Client: The target is the bacterial mRNA interferase YafQ, and the binder is a nanobody, numbered sequentially along the chain like the target.

Target sequence: MLIIQTTKQFEKDYKKIFKSGQKDMEKIKKIMTQLANSEQLEEKHRDHILIGNHIGRRECHIESDWLLIYRFIDEDKIRFERTGSHSELFS

Starting nanobody, the first reference: QVQLVESGGGLVQAGGSLRLSCAASGFIFDIYNMAWYRQAPGKEREWVAAINLGGYSTRYADSVKGRFTISRDNAKNTVYLQMNSLKPEDTAVYYCNVVIEHDGTPGQRYWGQGTQVTVSA

Predicted starting complex, target first:
Amino acid sequence: MLIIQTTKQFEKDYKKIFKSGQKDMEKIKKIMTQLANSEQLEEKHRDHILIGNHIGRRECHIESDWLLIYRFIDEDKIRFERTGSHSELFS
Amino acid sequence: QVQLVESGGGLVQAGGSLRLSCAASGFIFDIYNMAWYRQAPGKEREWVAAINLGGYSTRYADSVKGRFTISRDNAKNTVYLQMNSLKPEDTAVYYCNVVIEHDGTPGQRYWGQGTQVTVSA
Repeated sequence: MLIIQTTKQFEKDYKKIFKSGQKDMEKIKKIMTQLANSEQLEEKHRDHILIGNHIGRRECHIESDWLLIYRFIDEDKIRFERTGSHSELFS
Repeated sequence: QVQLVESGGGLVQAGGSLRLSCAASGFIFDIYNMAWYRQAPGKEREWVAAINLGGYSTRYADSVKGRFTISRDNAKNTVYLQMNSLKPEDTAVYYCNVVIEHDGTPGQRYWGQGTQVTVSA
């Protein structure tokens, strides 16, 4: 069970989606739980390493346009950094 | 502000059961792991059980495996410890715990006030 870190921006992203009432927050919590347990995600979540100046960062899909950006820190931590649509996170 | 409030402790005979509760507030409960610790008189505080943010993965100290069950109710911002087959060695103050850590800051460990569990022979 990895130690969970968050960024302040992740908490803002999470609260915004929660308050919108438009998304099933159980989906993201399930994925976060699996990642924090060092479990492999199903292929449909398209978990992969980000490239370029994002060394060590990973991306997975909660839904087709609902992304989770995270990274592993040292051997014992996971940091959740961003969540939202592709345009919100990468424009 | 982060607050953890334990309840459900008391005096029970060996072989009995108790259920502890920890009401949490002041943080996004759903995205953090939660834990129970205990401290017997004259001893160091020791880890008892942990549950991950989704409630799907649990871990226990060897001394309590098979007797204690940790669970959580995210709708009520509450974590529980069901304690069965209690022994005098389980006598301690039980504490709820969360670690809240952000990028660039040291992790902050939060405790409740504790609840006393006393198991008589």

Consultant: Every structure here is a computed model, and every verdict on binding comes from a predicted interface score, not a measurement.

Client: The first step is N33K, in CDR1. In which direction does it shift affinity for the target?

Consultant: Downward; predicted affinity drops, and the reference stays as it is. In the reference, the binder's Asn33 lies against the target's Met1. The model cannot place Lys33 with any certainty, so its new contacts can't be read. A likely reason is that a long, charged side chain is a poor partner for the nonpolar Met1.

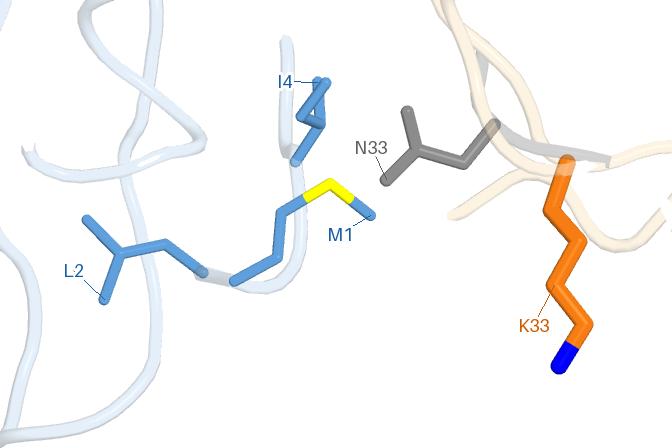
Close-up of N33K, with the old side chain in gray, the new one in orange and the target's Met1, Leu2 and Ile4 in blue. The close-ups each come from a single predicted structure, whose polar contacts are dashed; the text follows the consensus of the predictions, so the two can differ.

Client: Next is I51L, in CDR2. Does it favour or disfavour binding?

Consultant: It disfavours binding, by prediction, so Ile51 stays. Neither Ile51 nor Leu51 has a steady contact with the target. The visible changes are at neighbours: the binder's Ile31 no longer rests against Met32, and its Arg59 no longer rests against Met1. Leucine is as greasy as isoleucine but shaped differently, and that may disturb the nearby loops. The contacts don't settle it.

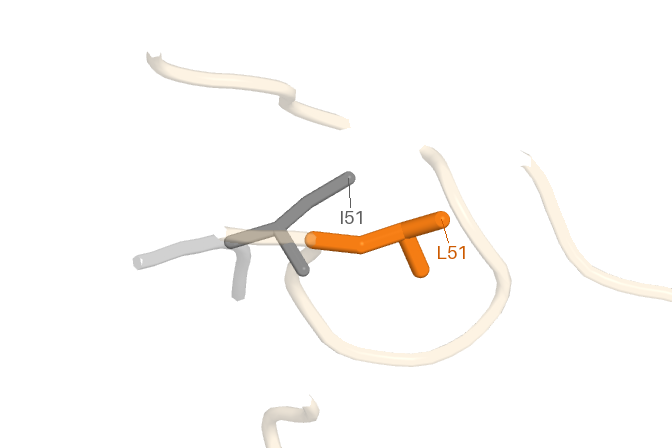
Close-up of I51L, where no target residue is near enough to be drawn.

Client: Then D30S, in CDR1. Does this variant bind better or less well than the reference?

Consultant: Less well, according to the prediction, and Asp30 is kept. Asp30 forms a salt bridge with the target's Lys29 and also lies against it. The model gives no reliable position for Ser30. Serine is uncharged, so it cannot replace that salt bridge, which probably accounts for the drop.

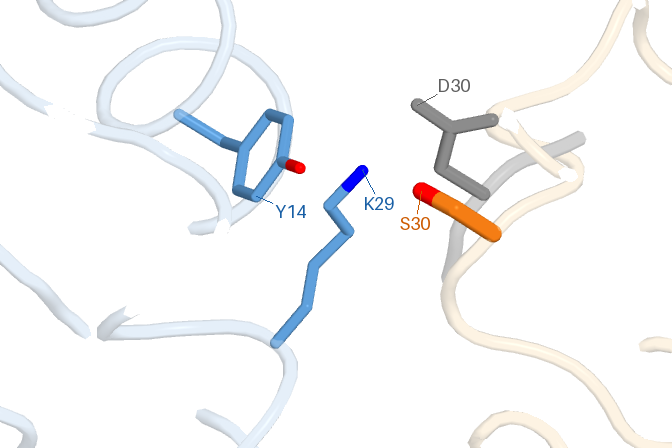
Close-up of D30S, with the target's Tyr14 and Lys29.

Client: The next step is Y32R, also in CDR1. Would you expect it to help the binder engage the target?

Consultant: Yes, it is expected to help, and the design carrying Arg32 becomes the reference. Tyr32 hydrogen-bonds to the target's Thr6 and Glu11. Arg32 keeps the hydrogen bond to Thr6 and meets Glu11 through a salt bridge instead. A positive side chain facing an acid is a natural match, which plausibly explains the gain.

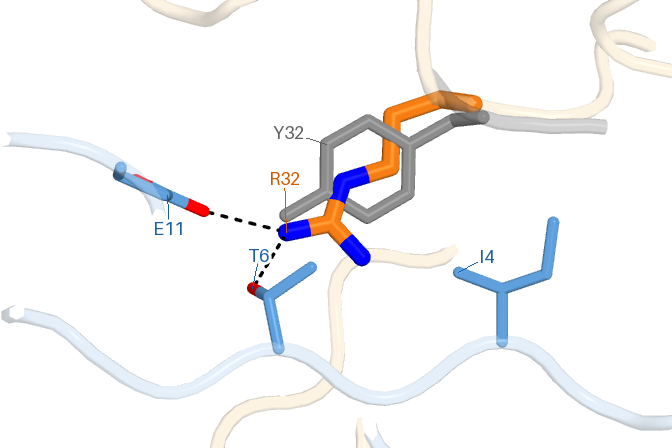
Close-up of Y32R, with the target's Ile4, Thr6 and Glu11.

Client: Now two CDR1 substitutions together, I28G and I31P. Is the pair likely to strengthen binding?

Consultant: No, it probably weakens it, and the predicted loss is large. The reference is unchanged. Ile28 sits against the target's Glu11, Tyr14 and Lys15, while Ile31 sits against Tyr14 and Met32. The model is unsure where either replacement goes. Glycine has no side chain to cover that surface, and proline is smaller than isoleucine and stiffens the backbone, so lost nonpolar contact is a fair inference. The two were changed together, so the damage can't be divided between them.

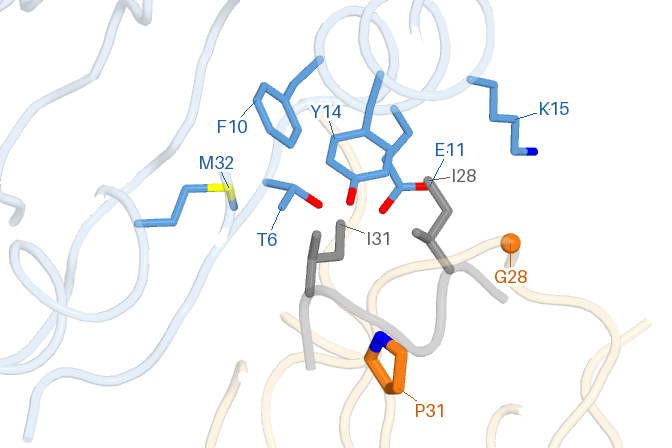
Close-up of I28G and I31P, with the variant laid onto the earlier design's pose and the target's Thr6, Phe10, Glu11, Tyr14, Lys15 and Met32 drawn.

Client: Another pair: R32T in CDR1 and D103N in CDR3. Enhancing, neutral or detrimental?

Consultant: Detrimental, and strongly so in the prediction; both original residues stay. Thr32 makes no steady contact with the target, so the hydrogen bond to Thr6 and the salt bridge to Glu11 both go. At 103, the backbone hydrogen bonding with the target's Thr6 survives. Asp103 also touches Thr7 and Arg79, and Asn103 keeps only the Arg79 part. Nearby, His102 shifts from Thr6 towards Glu11. Losing the charge that faces Glu11 is a plausible cause, but this pair alone doesn't isolate it.

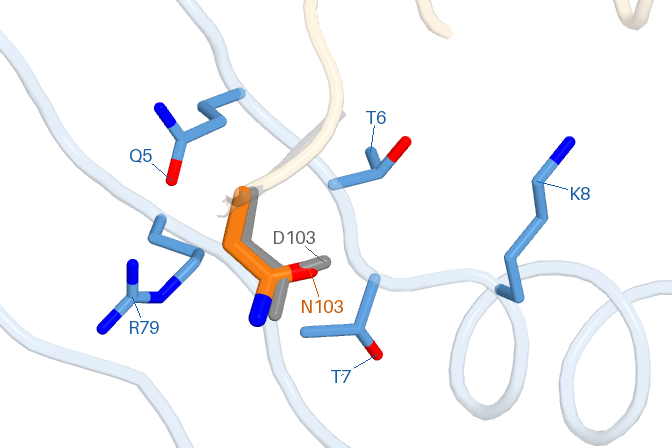
Close-up of D103N, with the target's Gln5, Thr6, Thr7, Lys8 and Arg79.

Client: Back to position 33, this time N33F. Which way does affinity move?

Consultant: Downward, and by a large predicted margin, so Asn33 remains. In the current reference Asn33 makes only slight contact with the target's Met1 and Ile4. Phe33 does settle against Met1, yet CDR2 loses its hold on the target's Thr33: contacts from Leu53 and Tyr56 disappear, as does the hydrogen bond from Gly54's backbone. The bulk of phenylalanine may push CDR2 out of place, costing more than the new contact brings.

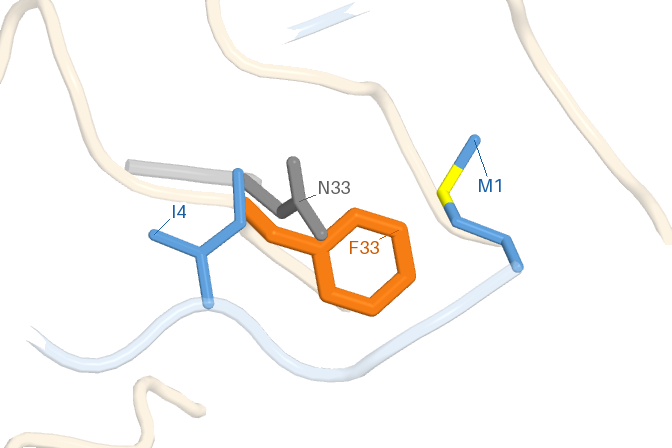
Close-up of N33F, with the target's Met1 and Ile4.

Client: Next, D103T in CDR3. Does it favour or disfavour binding?

Consultant: It does neither; predicted affinity is about the same, and the reference keeps Asp103. The backbone hydrogen bonding with the target's Thr6 is unchanged. Asp103's contacts with Thr7 and Arg79 give way to hydrogen bonds from Thr103 to Gln5 and Arg79. One polar arrangement seems to stand in for another, so a negative charge does not look essential here.

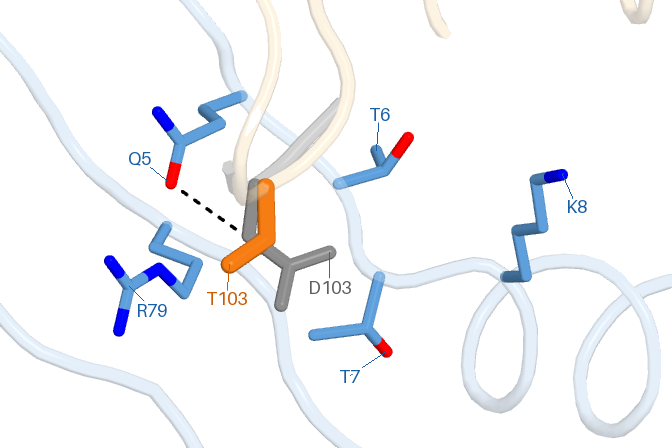
Close-up of D103T, with the target's Gln5, Thr6, Thr7, Lys8 and Arg79.

Client: Now D30G in CDR1 with E101N in CDR3. Does the variant bind better or less well than the reference?

Consultant: Far less well, on the prediction, and neither substitution is kept. Gly30 has only a faint contact with the target's Lys29, where Asp30 has a salt bridge. Glu101 hydrogen-bonds to Gln5, lies against Gln5 and Lys77, and forms a salt bridge with Lys77; Asn101 keeps only the backbone hydrogen bonding with Thr6. Gly54's hydrogen bond to Thr33 goes as well. Two acids facing two lysines are removed at once, which fits a large loss, though the shares are unknown.

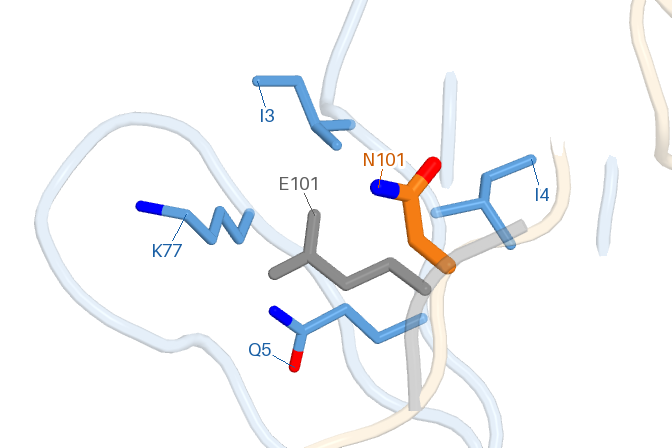
Close-up of E101N, with the target's Ile3, Ile4, Gln5 and Lys77.

Client: E101S comes next, on its own. Would you expect it to help the binder engage the target?

Consultant: No, it is expected to hinder engagement, and Glu101 stays. Ser101 still hydrogen-bonds to the target's Gln5, touches it, and keeps the backbone hydrogen bonding with Thr6. What goes is everything involving Lys77, including the salt bridge, along with His102's contact with Thr6. The missing charge opposite Lys77 is the likeliest reason.

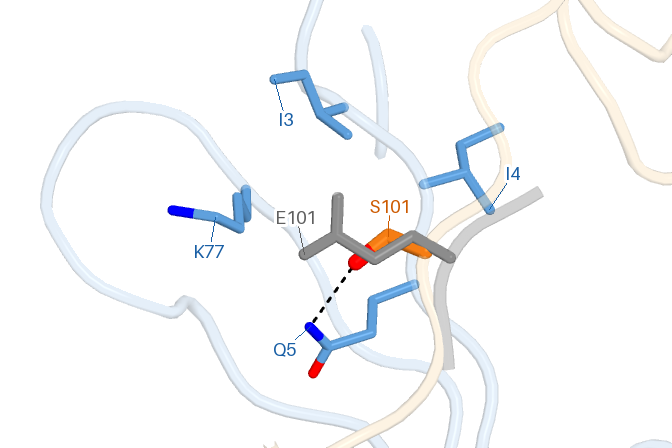
Close-up of E101S, with the target's Ile3, Ile4, Gln5 and Lys77.

Client: And H102N, the neighbour in CDR3? Is it likely to strengthen binding?

Consultant: No, it probably weakens it, and His102 is retained. His102 lies against the target's Thr6 and Lys8 and hydrogen-bonds to Glu11. Asn102 hydrogen-bonds to both Thr6 and Glu11 but no longer covers Thr6 or Lys8. Asparagine is smaller and lacks the aromatic ring, so the extra hydrogen bond may not repay the lost surface.

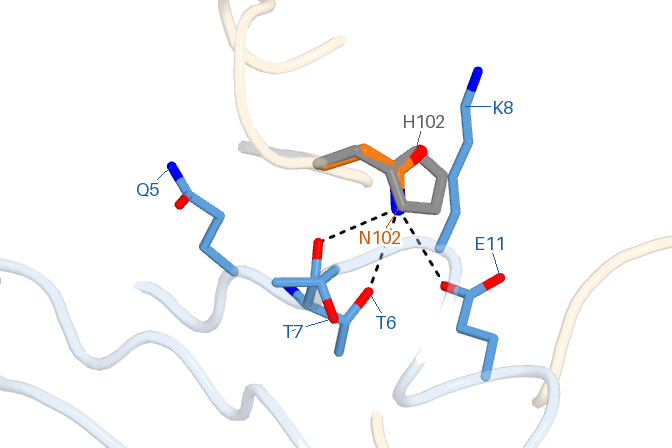
Close-up of H102N, with the target's Gln5, Thr6, Thr7, Lys8 and Glu11.

Client: The next step joins R32E in CDR1 and Y56W in CDR2. How would you classify the effect?

Consultant: Detrimental, by prediction; Arg32 and Tyr56 both stay. The whole binder sits differently in this model. Glu32 forms a salt bridge with the target's Lys15 in place of Arg32's with Glu11. Tyr56 touches Thr33, whereas Trp56 reaches Ile4, Thr6, Phe10, Tyr14, Lys29 and Met32. Even so, the score falls. An acid at 32 would be repelled by Glu11, which may be what drives the binder out of its old position, but the tryptophan could equally contribute.

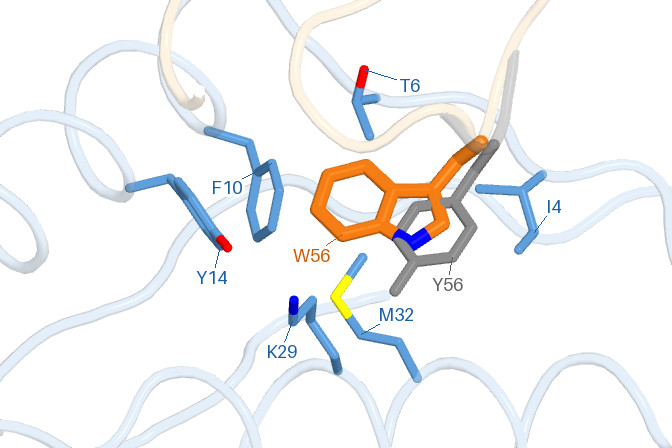
Close-up of Y56W, with the old binder laid onto the new pose and the target's Ile4, Thr6, Phe10, Tyr14, Lys29 and Met32 drawn.

Client: Two CDR3 neighbours now, E101N and H102A. In which direction does affinity go?

Consultant: Downward, with a large predicted drop, so the reference is unchanged. Glu101 brings the salt bridge to the target's Lys77 and the contacts with Gln5; His102 brings its contacts with Thr6 and Lys8 and the hydrogen bond to Glu11. The model can't place either replacement dependably. Asparagine has no charge for Lys77, and alanine can neither hydrogen-bond through its side chain nor cover much surface. Both losses are plausible causes, and they can't be separated.

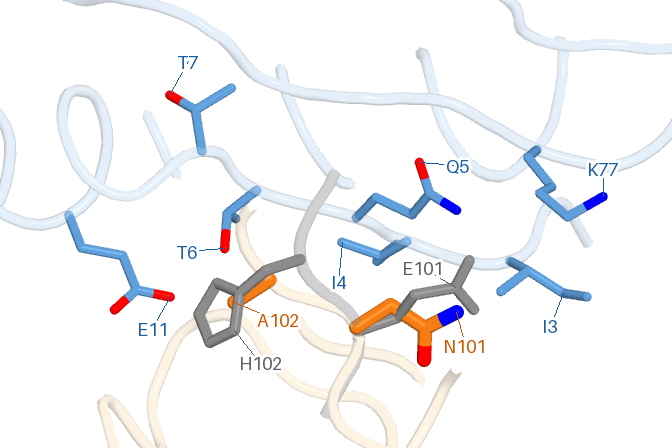
Close-up of E101N and H102A, with the target's Ile3, Ile4, Gln5, Thr6, Thr7, Glu11 and Lys77.

Client: Next is S57R, in CDR2. Does it favour or disfavour binding?

Consultant: It favours binding, the model predicts, and Arg57 joins Arg32 in the new reference. Ser57 only grazes the target's Asn37. Arg57 forms a salt bridge with Glu39 and lies against Thr33. Around it, Asn52 gains a hydrogen bond to Asn37, and Tyr56 gains one to Glu26 plus contact with Lys29. There are costs: Leu53 and Gly54 lose their holds on Thr33, and His102 loses contact with Thr6. A long, positive side chain reaching an acid probably outweighs them.

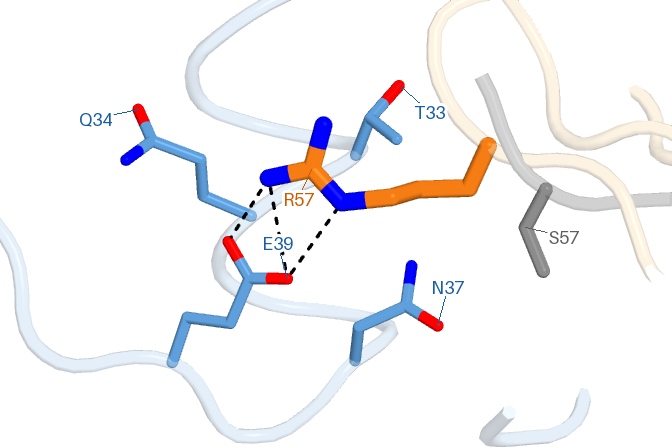
Close-up of S57R, with the target's Thr33, Gln34, Asn37 and Glu39.

Client: Then N52L in CDR2 together with E101S in CDR3. Does this variant bind better or less well than the reference?

Consultant: Better, in the prediction, and both substitutions enter the reference. Asn52 touches the target's Met1 and Thr33 and hydrogen-bonds to Asn37. Leu52 gives up that hydrogen bond but rests against all three. Ser101 again keeps Gln5 and the backbone hydrogen bonding with Thr6 while losing Lys77. Asn33 gains contact with Met1 and Ile4 and a hydrogen bond to Leu2's backbone; Ile28 loses Tyr14, and Leu53 loses Lys29. Greasy Leu52 suits Met1, a likely source of the gain. E101S alone scored worse on an earlier reference, which points the same way, but N52L is never tried alone.

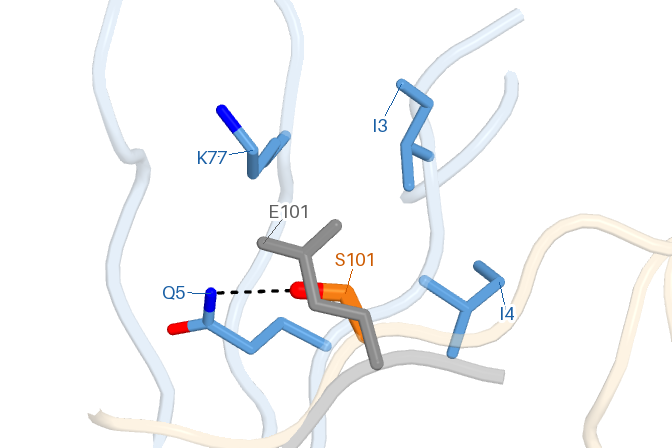
Close-up of E101S, with the target's Ile3, Ile4, Gln5 and Lys77.

Client: Now L53I, in CDR2. Would you expect it to help the binder engage the target?

Consultant: No, it is expected to hinder engagement, and Leu53 stays. Ile53 keeps its neighbour's contacts with the target's Ile4, Met32 and Thr33, keeps the backbone hydrogen bond to Thr33, and even adds Lys29. But Asn33 loses its contacts with Met1 and Ile4 and its hydrogen bond to Leu2. Isoleucine's different shape may unsettle Asn33, though the contacts at 53 itself don't explain the result.

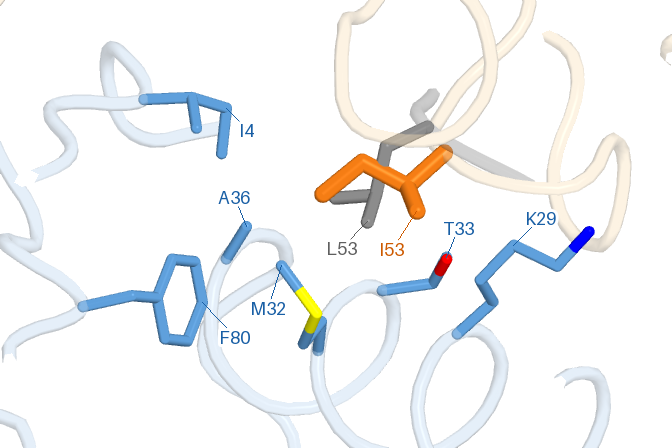
Close-up of L53I, with the target's Ile4, Lys29, Met32, Thr33, Ala36 and Phe80.

Client: Which design stands as the overall best?

Consultant: The one carrying Y32R, S57R, N52L and E101S. It is predicted to bind far better than the starting nanobody.

Final design: QVQLVESGGGLVQAGGSLRLSCAASGFIFDIRNMAWYRQAPGKEREWVAAILLGGYRTRYADSVKGRFTISRDNAKNTVYLQMNSLKPEDTAVYYCNVVISHDGTPGQRYWGQGTQVTVSA

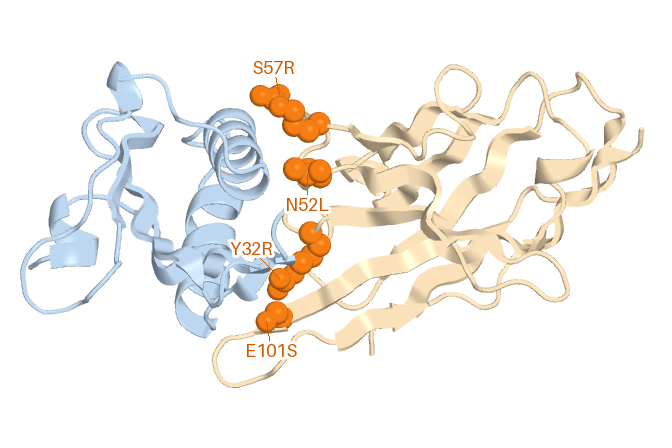
The whole final complex, with the target in pale blue, the binder in pale orange, and the side chains that differ from the start as orange spheres.

Client: What does this target want from a binder?

Consultant: The predictions favor matching its charges first. The target's Glu11 and Glu39 call for positive side chains, supplied by Arg32 and Arg57. Its Lys29 calls for an acid, and Asp30 fills that role; serine there scores worse, and glycine appears only in a pair that scores far worse.

Around the target's Met1, Met32 and Thr33, the predictions favor nonpolar side chains of the right shape: Ile31, Leu52 and Leu53 in the binder. Ile28 adds cover over Glu11 and Lys15. The evidence for 28, 31 and 52 comes only from paired changes. Asn33 is best left alone, since both a long charge and a bulky ring score worse. Ile51 also deserves keeping, despite having no steady contact of its own.

In CDR3, His102 is favored for combining surface contact with hydrogen bonding. Position 103 is more tolerant: aspartate and threonine score alike, and both keep the backbone hydrogen bonding with the target's Thr6. Position 101 stays open. Glutamate beats serine when that is the only change, yet serine sits in the best design alongside Leu52, so restoring Glu101 there is an untested option. Asparagine at 101 appears only in pairs that score far worse.

The things to avoid are uncharged or acidic side chains facing Glu11, lost charge opposite Lys29, and bulk at 33. Tyr56 is worth keeping for its contacts with Glu26, Lys29, Lys30 and Thr33, though tryptophan there is tried only alongside R32E, so its own effect is unknown.